# Substitutions in a minibinder against an NlpC/P60 domain-containing protein

Target, an NlpC/P60 domain-containing protein from Alphaproteobacteria: MARPDSGANLAMAAAGFIGCPFRLQGRDPAHGLDCVGLVAVSLAAAGISPKSPSGYGLRNLFVGQWLHFAAASGLAPSPGPIRTGDVVLMALGHGQHHLVIAESGSSVIHAHAGLGKVVRQPLDPQWRVVAKWHAAPQKGD

Starting minibinder, 70 residues: GSVTLKDLEKAAKKYFGDSPDYKIFLKIIKNFFEKHKDEGLTIKEYIIIFKTLAFAYRDGNMTEAELLQL

This is the structural model for those sequences.
């Protein structure tokens, strides 16, 4: 009998935060989340024990600092097409980047600053994938 | 112990040495190290990052020129 993979669990956990307020540097769904906060609470809710480092992240991170956050959080690099539960770093243009969680290859969940909340939306074809990761397998809790 | 460029070159050969793009990855790794060496990254974190960059290149998500800007 196959156990659901960590990606499916992560996507389902992220969907549970849809509607949570956006808050820059927010890490508590009751008070607000940013894109990093959404990933962190989704990992925890999926029963995945993130190994969060002391981040160097100040706001408006370079792509390299996003890479550092993901690496330090124990996420594994994910090659190929976007799959359910991937954490995806997207380029929005002109140095702006955004971290999203894939619900499917065509649908993402993310903390939307403009809308002020966590939303589900179709993957925007104008957004370009820079890098992506999946939650590494955890012990079978 | 700080990670050295020699440590990273050894890792690059181990993980990418058989790749036809090895020289490109080595250039990207060296450039990334030069820009980020003061950020306290561990060897394990560098390896995860370099695999991520290699996948980005191989998947067509980022060009060599874009990766050299990181």

All structures and all effects on binding were computed, not measured.

In the starting model, binder helix 3 lay across a helical patch of the target (Leu67, Ala71, Ala72), a loop (Pro77 to Gly80) and part of a strand (Lys132, Trp133). The binder loop before that helix touched target His68, while the loop and helix after it reached target Val63 and Arg128 to Val130. Each round tested one substitution on the reference, meaning the best design up to that point.

## Binder helices 2 and 3

In round 1, p.His36Tyr was predicted to be highly beneficial for binding. Binder His36, in helix 2, had only grazed target Gly64. Tyrosine packed against target Phe62 and Gly64 and hydrogen-bonded to the Gly64 backbone, probably because its longer, hydroxyl-tipped side chain spanned the gap. Elsewhere, binder Glu45 gained a hydrogen bond to target His68, and binder Leu53 lost contact with target Leu67. This variant became the reference.

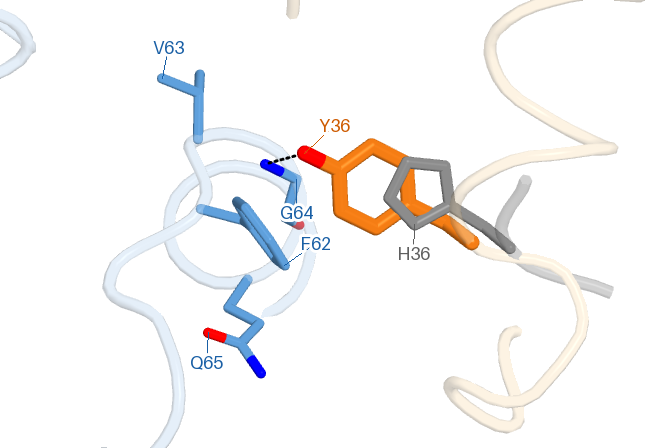
Binder p.His36Tyr beside target Phe62 to Gln65, with the old side chain gray, the new one orange and target residues blue. These views use one predicted model apiece and draw its polar contacts as dashes; the text counts only contacts that most of the models share.

With p.Phe55Ile in round 2, predicted engagement with the target held about steady. Binder Phe55, in helix 3, had rested along target Pro77, Ser78 and Pro79. Isoleucine gave up Ser78 but still covered the prolines, suggesting that a nonaromatic hydrophobic side chain could serve here. The reference kept Phe55.

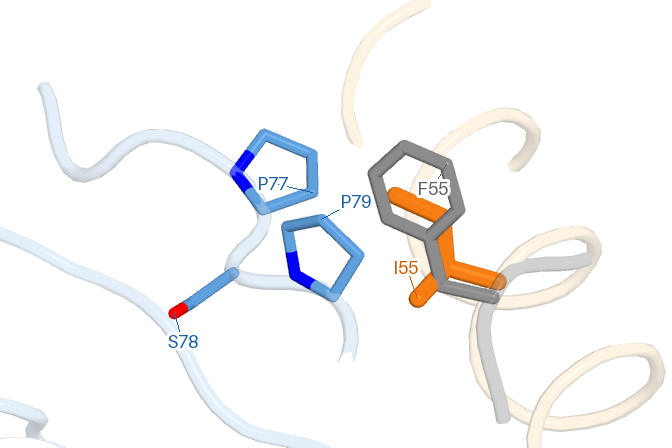
Binder p.Phe55Ile with target Pro77, Ser78 and Pro79.

Compared with the reference, p.Glu45Tyr in round 3 showed a large loss of predicted affinity. Binder Glu45, in helix 3, had hydrogen-bonded to target His68 and touched Ala71. The variant could not be placed reliably on the target, so its contacts were unknown. A bulky neutral ring may have been a poor substitute for the carboxylate, and Glu45 stayed.

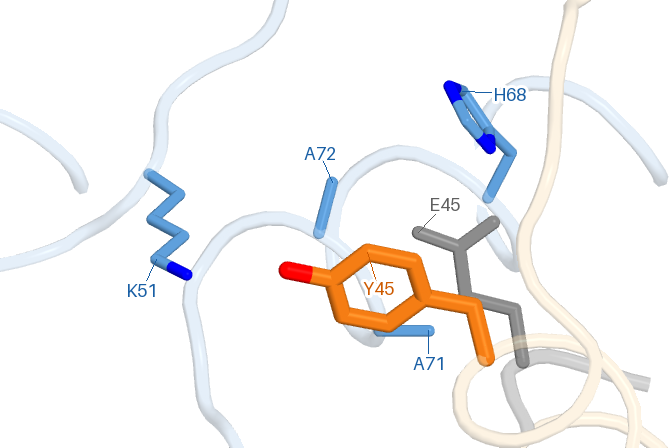
Binder p.Glu45Tyr with target His68, Ala71 and Ala72.

In round 4, p.Glu39Gln was computed to be essentially inconsequential for binding. Binder Glu39, in helix 2, had packed against target His68 and hydrogen-bonded to it, whereas glutamine only brushed target Gln65 and His68. That hydrogen bond apparently contributed little. The reference was unchanged.

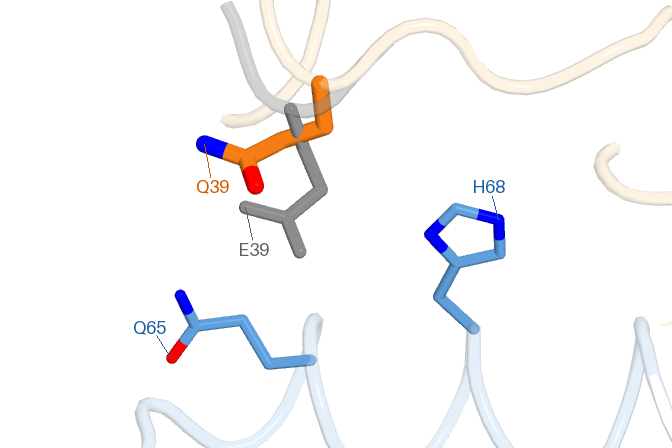
Binder p.Glu39Gln with target Gln65 and His68.

Modelled engagement faded with p.Glu45Gln in round 5. Glutamine kept the contact with target Ala71 but lost the hydrogen bond to His68, and binder Tyr36 also lost its bond to the target Gly64 backbone. Because glutamine is about the size of glutamate, the result pointed to a role for the carboxylate itself. The substitution was dropped.

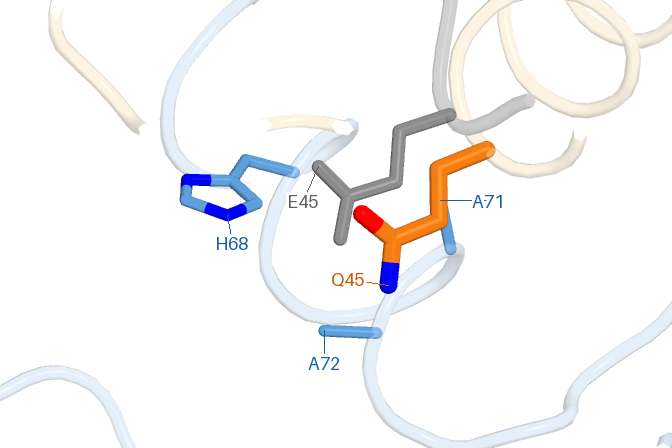
Binder p.Glu45Gln with target His68, Ala71 and Ala72.

## Binder helices 3 and 4

Against the reference, p.Asp59Glu in round 6 showed a steep fall in predicted affinity. Binder Asp59, in helix 3, had touched target Pro79, hydrogen-bonded to the Gly80 backbone and formed a salt bridge with Lys132. The variant gave no dependable binding geometry. Since the charge was conserved, the extra methylene group was the likely problem. Asp59 was retained.

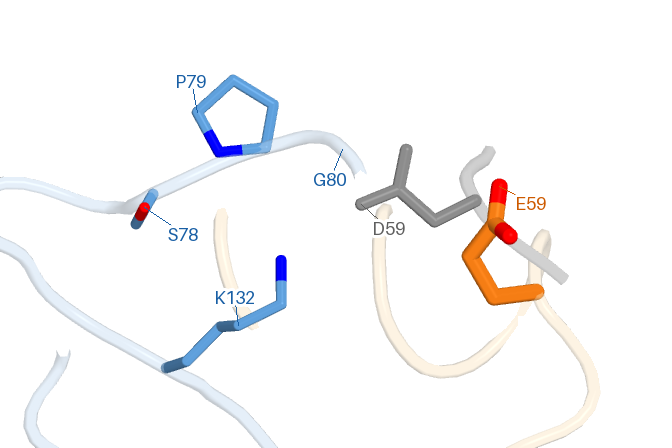
Binder p.Asp59Glu with target Pro79, Gly80 and Lys132.

In round 7, p.Ile49His was predicted to be very harmful to binding. Binder Ile49, in helix 3, had nestled against target Leu67 and Ala71, but with histidine the binder's placement became uncertain. A flat, polar imidazole probably suited this aliphatic patch poorly. The variant was set aside.

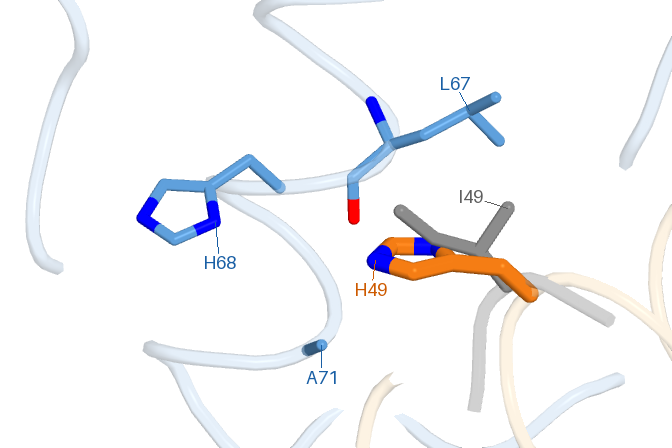
Binder p.Ile49His with target Leu67, His68 and Ala71.

The p.Glu45Val variant of round 8 was expected to engage the target more weakly. Valine touched target His68 but could not hydrogen-bond to it as glutamate had, and the contact with target Ala71 disappeared. Nonpolar packing seemed unable to replace the polar pairing, so the reference stood.

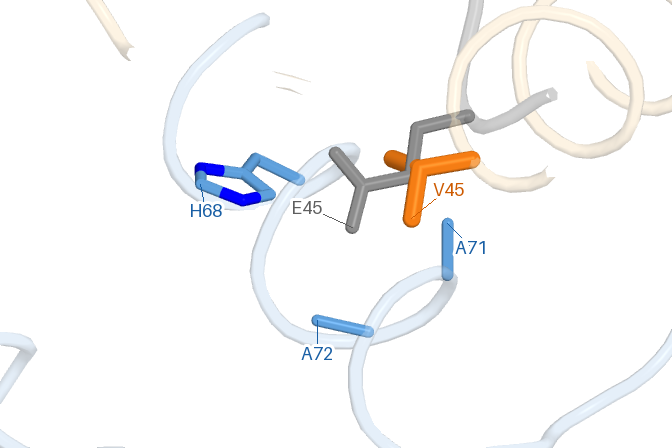
Binder p.Glu45Val with target His68, Ala71 and Ala72.

Relative to the reference, p.Glu66Tyr in round 9 showed much lower computed affinity. Binder Glu66, in helix 4, had formed a salt bridge with target Arg128. Tyrosine hydrogen-bonded to target His97 instead, which apparently did not make up for the lost charge pair. Glu66 was kept.

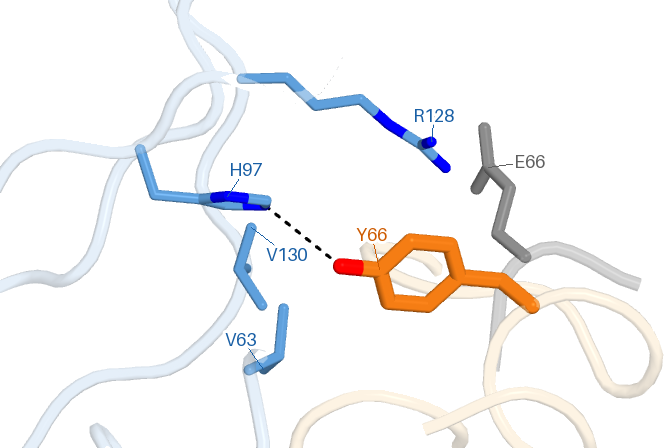
Binder p.Glu66Tyr with target Val63, His97, Arg128 and Val130.

In round 10, p.Ile49Thr was very damaging to predicted binding. Threonine still touched target Leu67 but no longer reached Ala71. Binder Glu45 also lost its hydrogen bond to target His68, and binder Thr52 and Phe55 lost contact with target Pro77 and Ser78, respectively. Threonine is branched like isoleucine but smaller and polar, so Ile49's hydrophobic bulk may have helped seat the whole helix. The substitution was discarded.

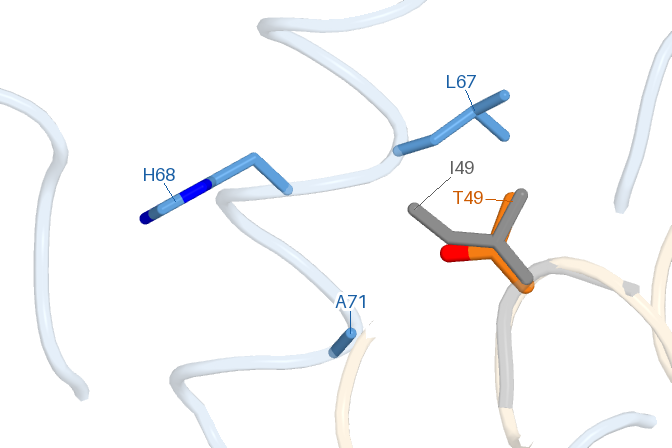
Binder p.Ile49Thr with target Leu67, His68 and Ala71.

Modelled engagement fell sharply with p.Asp59Ala in round 11. No trustworthy arrangement of the complex emerged. A methyl group could supply neither aspartate's salt bridge to target Lys132 nor its hydrogen bond to Gly80, which plausibly accounted for the loss. Asp59 remained.

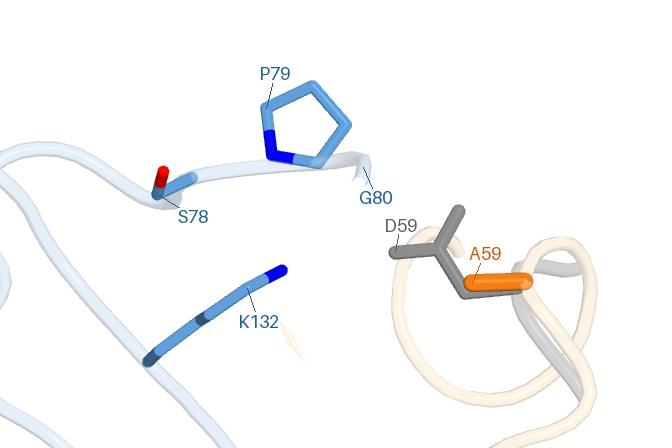
Binder p.Asp59Ala, laid onto the earlier design's pose, with target Pro79, Gly80 and Lys132.

## The binder loop beside target His68

Compared with the reference, p.Leu41Phe in round 12 showed a gain in predicted affinity. Both leucine and phenylalanine packed against target His68 from this loop position, but the aromatic ring may have offered the imidazole a broader surface. Binder Glu45 and Ile49 now also packed against target His68, and binder Leu53 regained target Leu67, although Ile49 lost target Ala71. The variant, carrying Tyr36 and Phe41, became the reference.

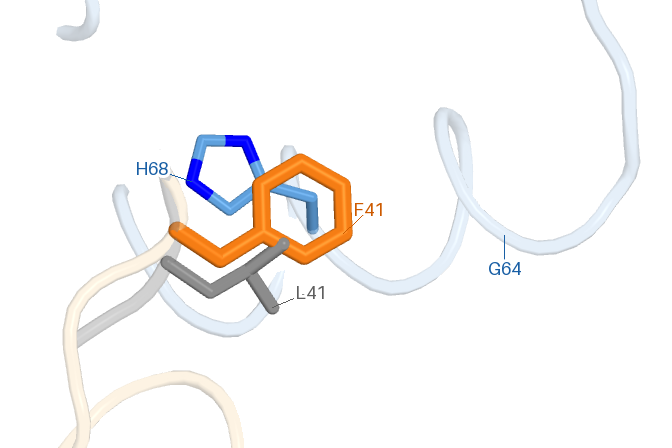
Binder p.Leu41Phe with target Gly64 and His68.

## The helix 3 face and the binder's body

In round 13, p.Ala56Val was computed to be severely harmful to binding. Binder Ala56, in helix 3, had made only glancing contact with target Val130, and the valine variant had no well-defined position on the target. There may have been too little room for a branched side chain, and valine also favors helices less than alanine does. Ala56 stayed.

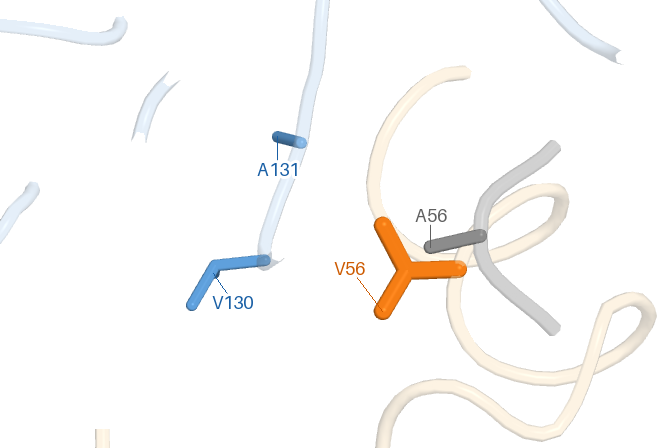
Binder p.Ala56Val with target Val130 and Ala131.

With p.Ala12Val in round 14, predicted engagement intensified. Neither alanine nor valine at this helix 1 position contacted the target consistently, but binder Glu39 gained packing and a hydrogen bond with target Gln65. Altered packing within the binder might have been responsible, though the contacts did not establish a cause. Val12 joined Tyr36 and Phe41 in the reference.

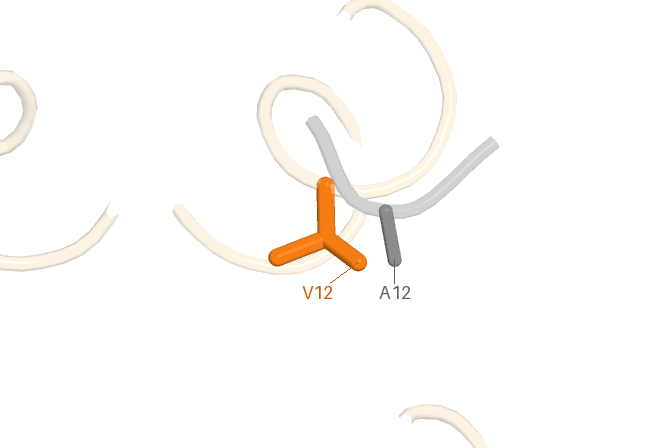
Binder p.Ala12Val, with no target residue near enough to be drawn.

Against that reference, p.Asp59Ile in round 15 showed a large loss of modelled affinity. The binder's orientation on the target was left unresolved. Like alanine, isoleucine lacked the carboxylate that had engaged target Gly80 and Lys132, and hydrophobic bulk apparently offered no compensation. It was not carried forward.

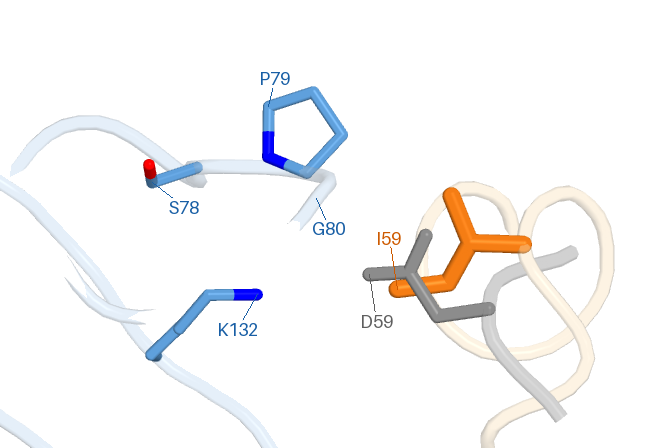
Binder p.Asp59Ile, laid onto the earlier design's pose, with target Pro79, Gly80 and Lys132.

In round 16, p.Asp59Glu, now tested alongside Phe41 and Val12, was again very harmful to predicted binding. This time glutamate reproduced aspartate's interactions with target Pro79, Gly80 and Lys132. However, binder Ile48 lost contact with target Pro77, as did binder Phe55 with target Ser78. Accommodating the longer side chain may have disturbed the fit of helix 3. The reference kept Asp59.

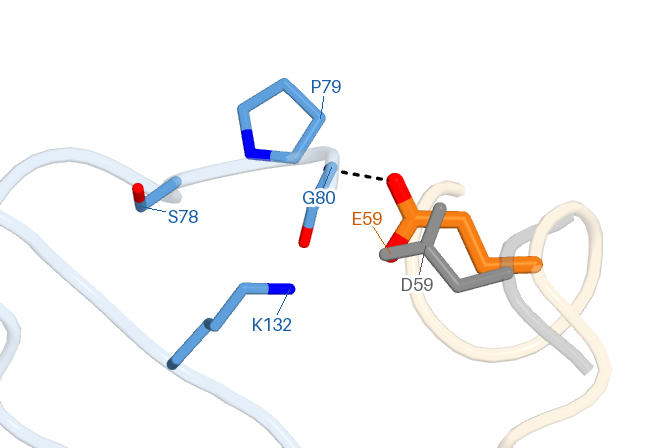
Binder p.Asp59Glu with target Ser78, Pro79, Gly80 and Lys132.

## The whole interface

The best design overall was p.Ala12Val/p.His36Tyr/p.Leu41Phe. It was predicted to bind far better than the starting design, and its interface was modelled with confidence.

Final sequence: GSVTLKDLEKAVKKYFGDSPDYKIFLKIIKNFFEKYKDEGFTIKEYIIIFKTLAFAYRDGNMTEAELLQL

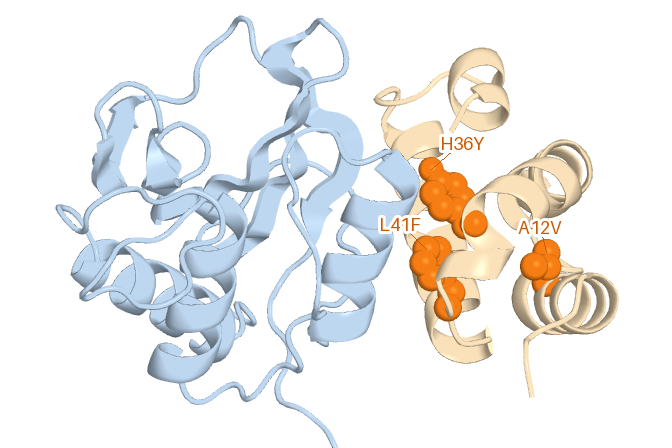
The final complex, with the target pale blue, the binder pale orange and the side chains from p.Ala12Val/p.His36Tyr/p.Leu41Phe as orange spheres.

The predictions favored a binder with a largely hydrophobic helix 3 face flanked by well-placed acids. At the center, they preferred isoleucine at binder position 49, against target Leu67, and a small alanine at 56. Either phenylalanine or isoleucine at 55 covered target Pro77 and Pro79. Binder Ile48 and Thr52 also lined this face, the latter hydrogen-bonding to target Trp133, but neither was varied.

The favored acids were binder Asp59 for target Gly80 and Lys132, binder Glu66 for target Arg128, and binder Glu45 for target His68. The acid at binder position 39 appeared dispensable when tested. Predicted gains came from aromatic side chains, binder Tyr36 beside target Phe62 and Gly64 and binder Phe41 beside target His68, and from binder Val12 away from the interface.

The predictions argued against replacing the acids at binder positions 45, 59 and 66 with neutral residues, putting a polar side chain at 49, or enlarging Ala56 to valine. They also disfavored lengthening Asp59 to glutamate, even with its charge and its own contacts preserved.